# Mutating a nanobody against a HicB family antitoxin

The target was a type II toxin-antitoxin system HicB family antitoxin from Photobacterium kishitanii.

Target sequence: MKYLYPVAIELGDEKTAYGVCFPDLDGCFTAGDTYDEALINAPDAIDMYLEDLADNGKTPPIPTKIEAHINDPEYVVFLWSIIEIDVSPYMGGQ

Starting nanobody, numbered sequentially along the chain: QVQLQESGGGLVQAGGSLRLSCAASGNIYSSDVMGWYRQAPGKERELVAGIARSGAAGYADSVKGRFTISRDNAKNTVYLQMNSLKPEDTAVYYCAVRRWVRGGGGGPIYYWGQGTQVTVSS

The two are predicted to dock like this:
């Protein structure tokens, strides 16, 4: 079973990181010191978050669409991507 | 490291206007995002408007069309022009700076001002 999570990326520079947020995964963050590193780190952050949810008896949140978030002031400066995650390990299969 | 000073709050009648200013000092980075939050009594602090160094701006639905955020990068100052004010706009307004720290993994950090009171009477 595969979910497509929206991923919001805030650009960094030589002094700041490229921040990564997940609208459907409250409190889930990662970052990279380059854009590519931020994107590479994002799937691992999702897997860690979903594993923690599963350890607490919770299933993966249902993904929303990017269109629901593009006018949200919280995400005003973010660029958007989509990450496919195999959520089967977290769906209560023990 | 980063210090924020708000000004321009006060008492105004409904339908009036106010302009808030927030001067930032210290280590301000070009990729820092600046914004305005507000907190009414008994409510959680909410994002009102945010603006990137590029000038890209976003607004809460409750203020869209009435409020305008802008920034002067040379002065490290952010402004909130508030028009057509309503009693429900009454709150303490906080300036904030959001930054993503290199090598960090715990999310962005925020720097906050002390707040400025805006009161809209009917």

Every structure and every change in binding described here was computed, and none was measured.

## G58->N + R102->W

The first step combined G58->N in CDR2 with R102->W in CDR3, and predicted affinity fell sharply. Consider what the binder's R102 had been doing: it lay along the target's E14 to A17 loop and D33, and hydrogen-bonded to the backbone of D13, T16 and D33. G58 had only grazed the target's P73 and V76.

The variant could not be placed reliably on the target. Tryptophan lacks arginine's flexibility and its several hydrogen-bond donors, so R102->W was a reasonable suspect, though the two mutations were not separated. The starting design remained the baseline.

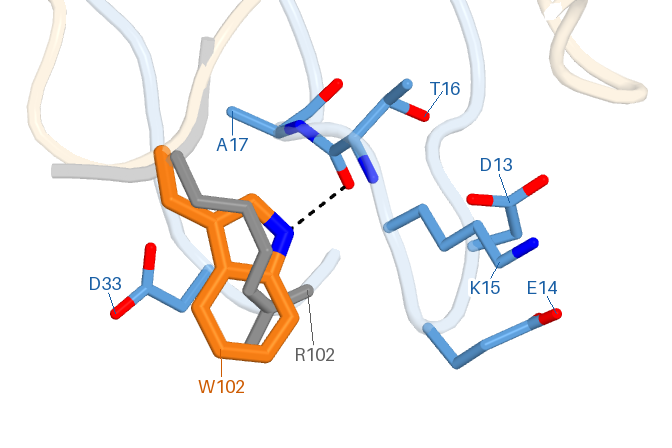
R102->W is shown with the old side chain in gray, the new one in orange, and target residues D13 to A17 and D33 in blue. Here and below, any dashes link polar atoms that lie close in one sampled model; the text goes by what most predictions agree on, which may be fewer bonds.

## S30->Y + G58->I

With S30->Y in CDR1 and G58->I in CDR2, computed binding went down. The isoleucine did settle against the target's P73 and V76, and the binder's S31 leaned on target T16, which R99 left. But the binder's S30 had hydrogen-bonded to target D13, and tyrosine merely brushed that aspartate. The lost polar contact may have outweighed the added packing. Neither mutation was kept.

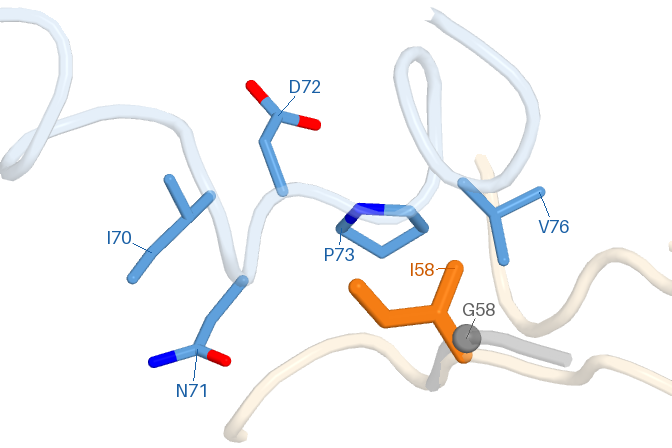
G58->I is shown with target residues I70 to P73 and V76.

## Y29->R + W100->Y + R102->N + G104->V

This step paired Y29->R in CDR1 with W100->Y + R102->N + G104->V in CDR3. The set was expected to hurt badly, and it was dropped.

No dependable complex emerged, so we have only the old contacts to read. The binder's W100 had rested against target E10, A17, G19, C21 and F29, with a hydrogen bond to E10 and a backbone-to-backbone one with A17. Tyrosine offers a smaller ring for that surface, and asparagine lacks the reach of R102. Y29 had touched target K15 and T16, while G104 had skimmed A31. Several losses could have added up.

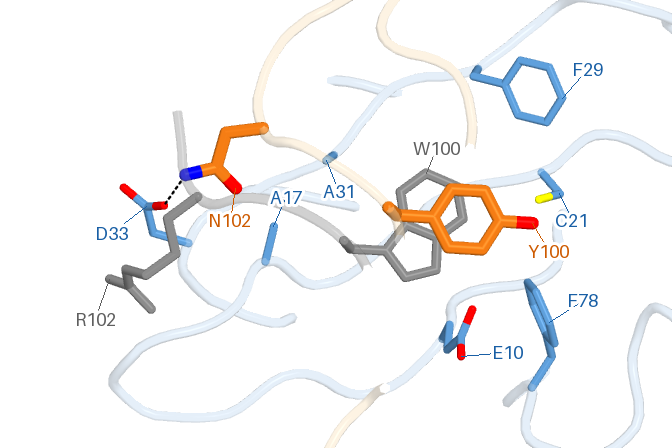
W100->Y and R102->N are shown with target residues including E10, A17, C21, F29 and D33.

## Y29->N + G50->D + R98->Q + G106->I

Predicted affinity was far lower for Y29->N + G50->D + R98->Q + G106->I, which spanned all three CDRs, and the baseline stood. The binder's R98 had formed a salt bridge with target E10 and lain against F78. Neutral glutamine cannot make that charge pair. Meanwhile, G50->D put a charge near the target's hydrophobic V76, Y29 lost its ring, and position 106 grew beside target F29. Without a trustworthy binding mode, these remained possible causes only.

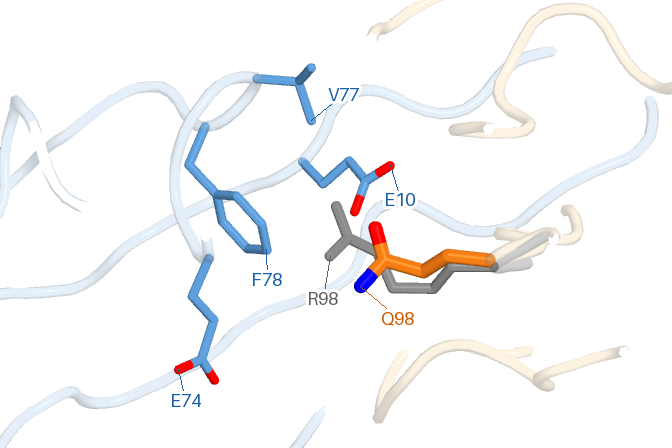
R98->Q is shown, with the variant laid onto the earlier design's pose, near target E10, E74, V77 and F78.

## G58->S + R102->N + G104->H + P108->Y

Next came G58->S in CDR2 and R102->N + G104->H + P108->Y in CDR3. Computed binding dropped steeply, and all were discarded. Once again, a variant lacking R102 found no convincing position on the target. It had also lost P108, which had sat against target F29 and may have stiffened the loop. The two glycines had made only marginal contact, so their part was hard to judge.

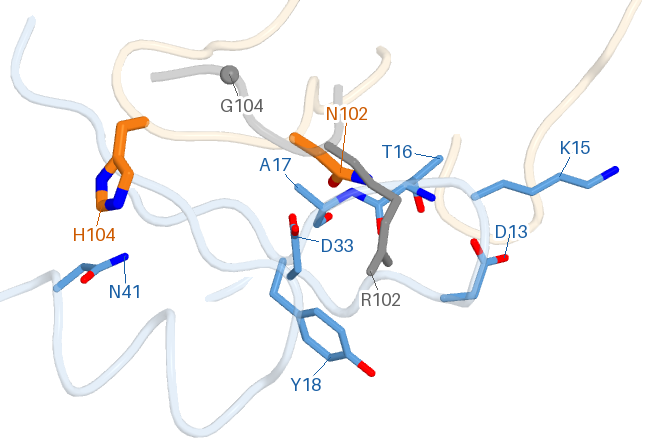
R102->N and G104->H are shown, laid onto the earlier design's pose, with target residues including D13, K15, T16, A17 and D33.

## A56->G + R99->M

A56->G in CDR2 and R99->M in CDR3 left predicted affinity essentially unchanged. The binder's position 56 only grazed target V76, before and after. Methionine gave up R99's contact with target T16, and R102 lost its hydrogen bond to the T16 backbone. Those contacts therefore seemed dispensable, a reminder that arginines on the same loop need not matter equally. The baseline was retained.

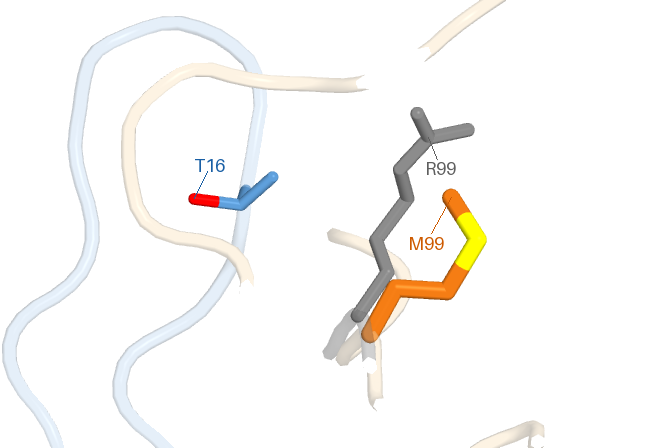
R99->M is shown with target T16.

## Y29->E + R98->Y

For Y29->E in CDR1 with R98->Y in CDR3, predicted affinity fell a long way, and the pair was set aside. Glutamate might have seemed a natural partner for target K15, but that lysine follows D13 and E14 in an acidic stretch. Tyrosine at binder position 98 could not preserve the salt bridge to target E10. Both mutations made the binder more negative against an acidic surface, which may explain why no reliable complex was modelled.

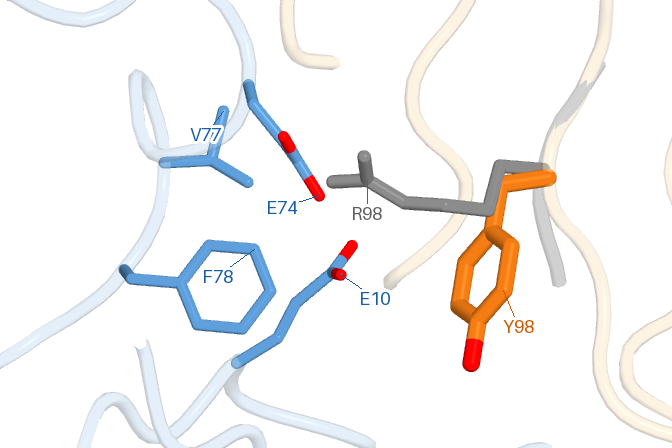
R98->Y is shown, laid onto the earlier design's pose, with target E10, E74, V77 and F78.

## Y29->E + W100->I

Y29->E returned, now with W100->I, and this pair too was expected to hurt greatly. Isoleucine is hydrophobic, but it has neither tryptophan's broad face for the target's G19, C21 and F29 nor a side-chain donor for E10. The variant's placement was uncertain, and because Y29->E was present, the loss could not be assigned to W100->I alone. The baseline did not move.

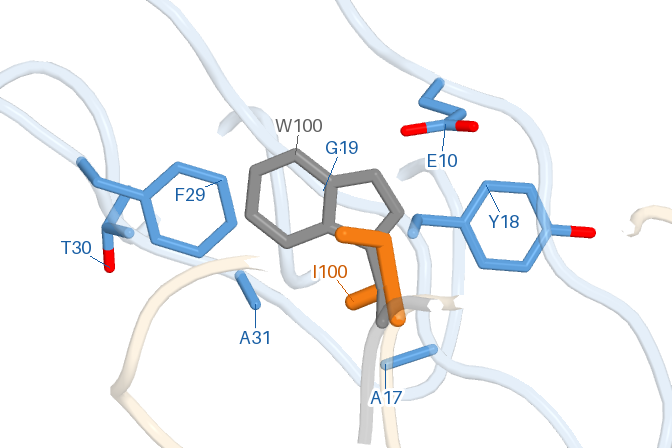
W100->I is shown with target residues including E10, A17, G19 and F29.

## V33->I + P108->T

Computed binding went far down with V33->I in CDR1 and P108->T in CDR3, so neither was carried forward. The binder's V33 had met target V77, and its P108 had met target F29. These look like modest changes, yet no credible complex resulted. An extra methyl group may have crowded a close fit, or losing proline may have loosened CDR3, which would also fit the earlier P108->Y variant.

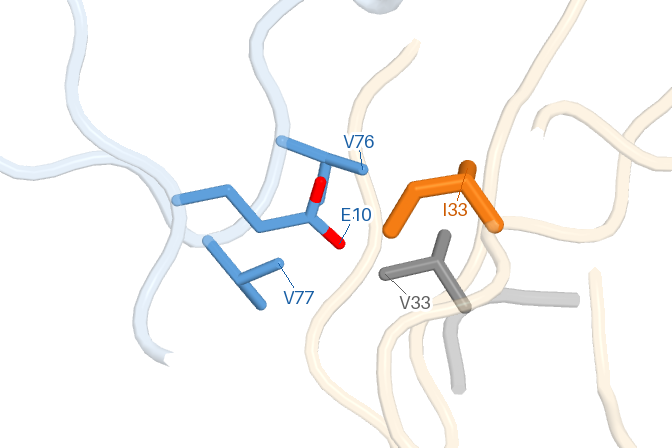
V33->I is shown with target E10, V76 and V77.

## S31->L + G106->Y

With S31->L in CDR1 and G106->Y in CDR3, predicted affinity rose, and this became the baseline. The binder's S31 had hydrogen-bonded to target T16. Leucine traded that bond for broader contact with G12, D13 and T16, showing that even a polar loop offers surface to a hydrophobic side chain. The new tyrosine only skimmed target F29 and A31.

Elsewhere, the binder's Y29 and R99 slipped off T16, and W100 stopped packing against E10 while keeping its hydrogen bond. The contacts pointed toward leucine as the source of the gain, but it was not tested alone.

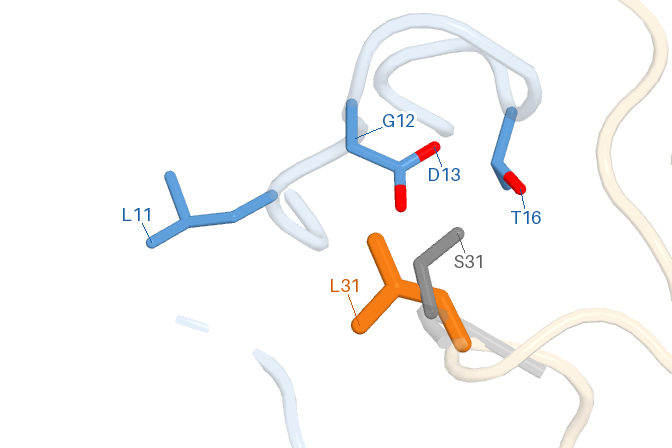
S31->L is shown with target L11, G12, D13 and T16.

## Y59->N + W100->Q

Against the new baseline, predicted affinity was much lower for Y59->N in CDR2 with W100->Q in CDR3, and both were left behind. The binder's Y59 had been peripheral, near target N71 and P73. W100, by contrast, had covered target A17, G19, C21 and F78. Glutamine can donate a hydrogen bond but has no ring, so the missing aromatic surface seemed the likelier reason that the variant had no well-defined placement.

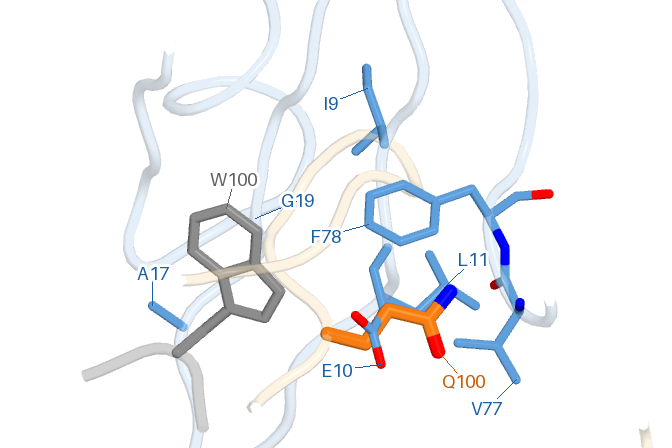
W100->Q is shown, laid onto the earlier design's pose, with target residues including E10, A17, G19 and F78.

## S30->R + A56->V + V101->P + G107->I

The combination S30->R + A56->V + V101->P + G107->I was expected to help, and all four joined the baseline. In CDR1, arginine turned the hydrogen bond with target D13 into a salt bridge, where tyrosine had earlier lost the bond. In CDR2, valine reached target V76, which alanine had only grazed. In CDR3, isoleucine came to rest on target F29, and the neighboring Y106 settled onto the target strand at T30 and A31.

Proline at binder position 101 stayed at the edge of target A17, so any benefit there may have come from loop shape. The credit belonged to the group.

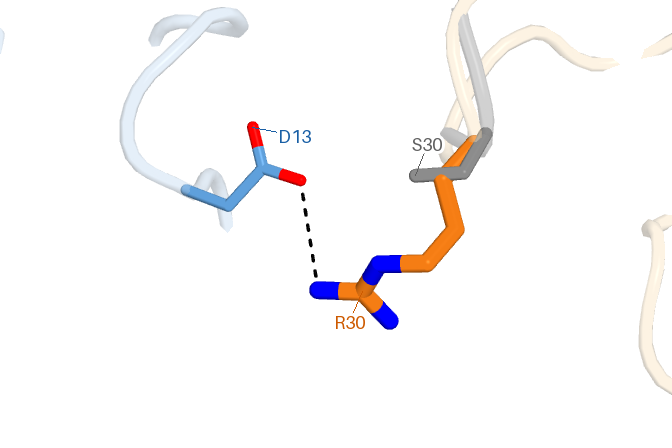
S30->R is shown with target D13.

## R98->Q + Y106->F

Two CDR3 mutations, R98->Q + Y106->F, sent computed binding steeply down and were not adopted. Phenylalanine kept the ring that had lain on target T30 and A31, losing only a hydroxyl. Glutamine removed the charge that had paired with target E10. The complex could not be modelled with confidence, as with the earlier R98 variants, which suggested the salt bridge mattered without clearing Y106->F.

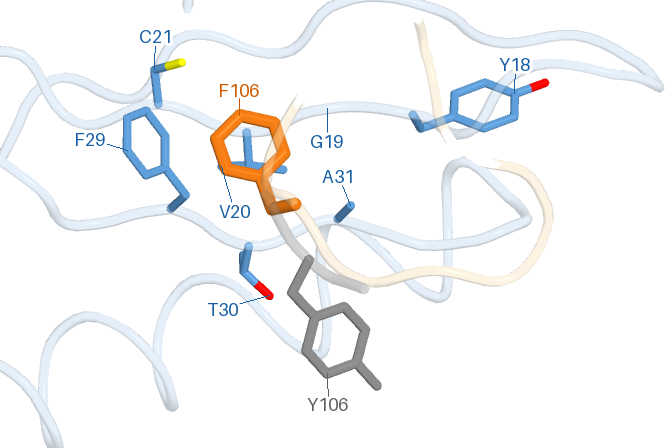
Y106->F is shown, laid onto the earlier design's pose, with target residues including C21, F29, T30 and A31.

## R53->H + G104->Y

Predicted affinity was higher with R53->H in CDR2 and G104->Y in CDR3, and the baseline took both. Neither position held a lasting contact with the target, before or after, so their own contacts did not explain the gain. What appeared instead was a hydrogen bond from the binder's Y106 to E37 on a target helix. An indirect adjustment of CDR3 was one possible reading.

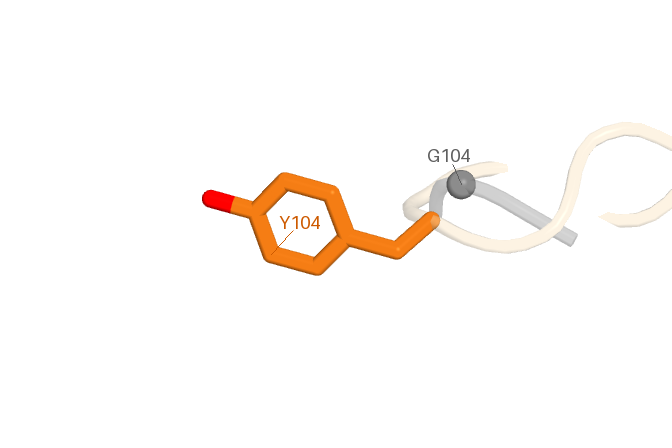
G104->Y is shown, with no target residue close enough to be drawn.

## L31->T + A52->L + A57->L + Y106->L

Predicted affinity plunged with L31->T + A52->L + A57->L + Y106->L, leaving the baseline as it was. Threonine shortened the binder side chain that had covered target G12, D13 and T16. Leucine at 106 lacked both the ring for target T30 to G32 and the hydroxyl for E37. In CDR2, leucines replaced small alanines beside target V77 and V76, possibly crowding them. No reliable structure was available to distinguish these explanations.

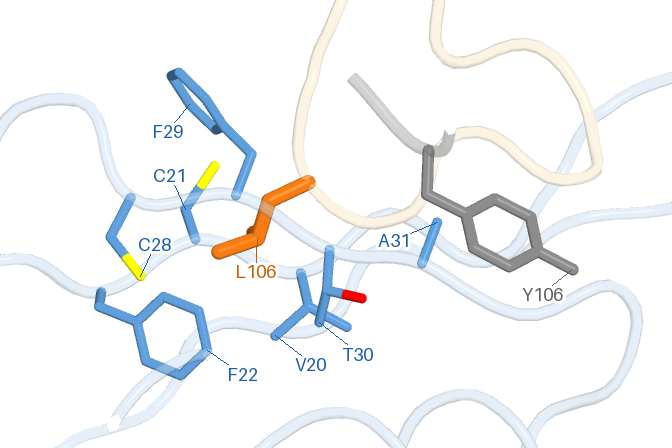
Y106->L is shown, laid onto the earlier design's pose, with target residues including C21, F29, T30 and A31.

## Y29->F + Y59->G + P101->T + I107->Y

With Y29->F + Y59->G + P101->T + I107->Y, computed binding went down by a wide margin, and the set was not kept. Locally, little changed. The binder's new phenylalanine still met target K15, its new tyrosine still met target F29, and positions 59 and 101 remained marginal.

The visible losses lay elsewhere: the binder's A52 left target V77, V56 left V76, and Y106 left T30. L31 gained contact with target L11, and W100 with E10, apparently without compensating. The binder may have shifted, loosening its CDR2 side.

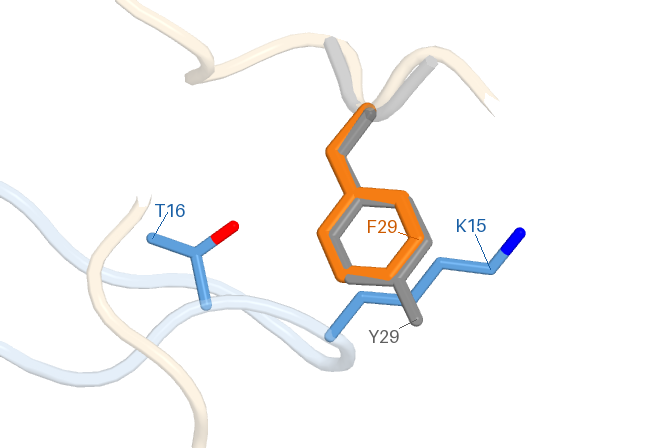
Y29->F is shown with target K15 and T16.

## The final design and what the target wants

The best design overall carried S30->R + S31->L + R53->H + A56->V + V101->P + G104->Y + G106->Y + G107->I. Its predicted affinity was far higher than the starting nanobody's, and its interface was modelled with confidence.

Final sequence: QVQLQESGGGLVQAGGSLRLSCAASGNIYRLDVMGWYRQAPGKERELVAGIAHSGVAGYADSVKGRFTISRDNAKNTVYLQMNSLKPEDTAVYYCAVRRWPRGYGYIPIYYWGQGTQVTVSS

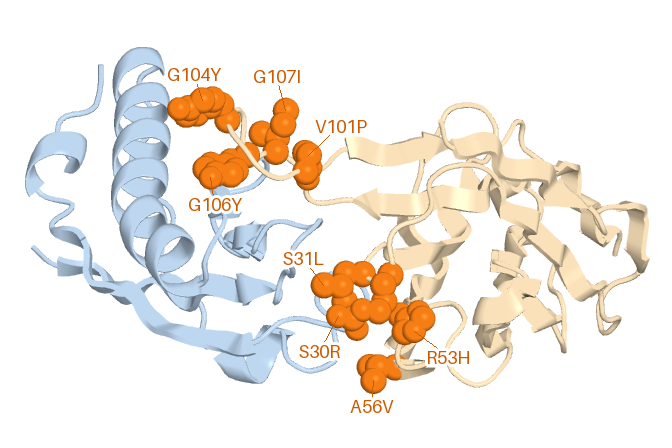
The whole final complex is shown with the target in pale blue, the binder in pale orange, and side chains that differ from the start as orange spheres.

So what did the predictions favor? Since mutations always came in groups, the answer is a pattern rather than a verdict on each one. At the center, they favored keeping the binder's R98, W100 and R102: a positive charge for target E10, a large aromatic that also hydrogen-bonds to E10, and a long donor for the backbone of target D13, E14 and D33. Every variant that replaced one of these had far lower predicted affinity.

Around that core, they favored arginine at binder position 30 for target D13, leucine at 31 for the G12 to T16 loop, and tyrosine at 106 for T30 to G32 and E37. The target's hydrophobic patches suited compact nonpolar partners, with binder I107 and P108 on F29, A52 on V77, V56 on V76, and framework L47 on P73 and E74.

The predictions argued against removing positive charge opposite the target's acidic residues and against shrinking W100. Less directly, they discouraged replacing the binder's Y29, G58 or P108, or enlarging its V33 or A52 beside target V77.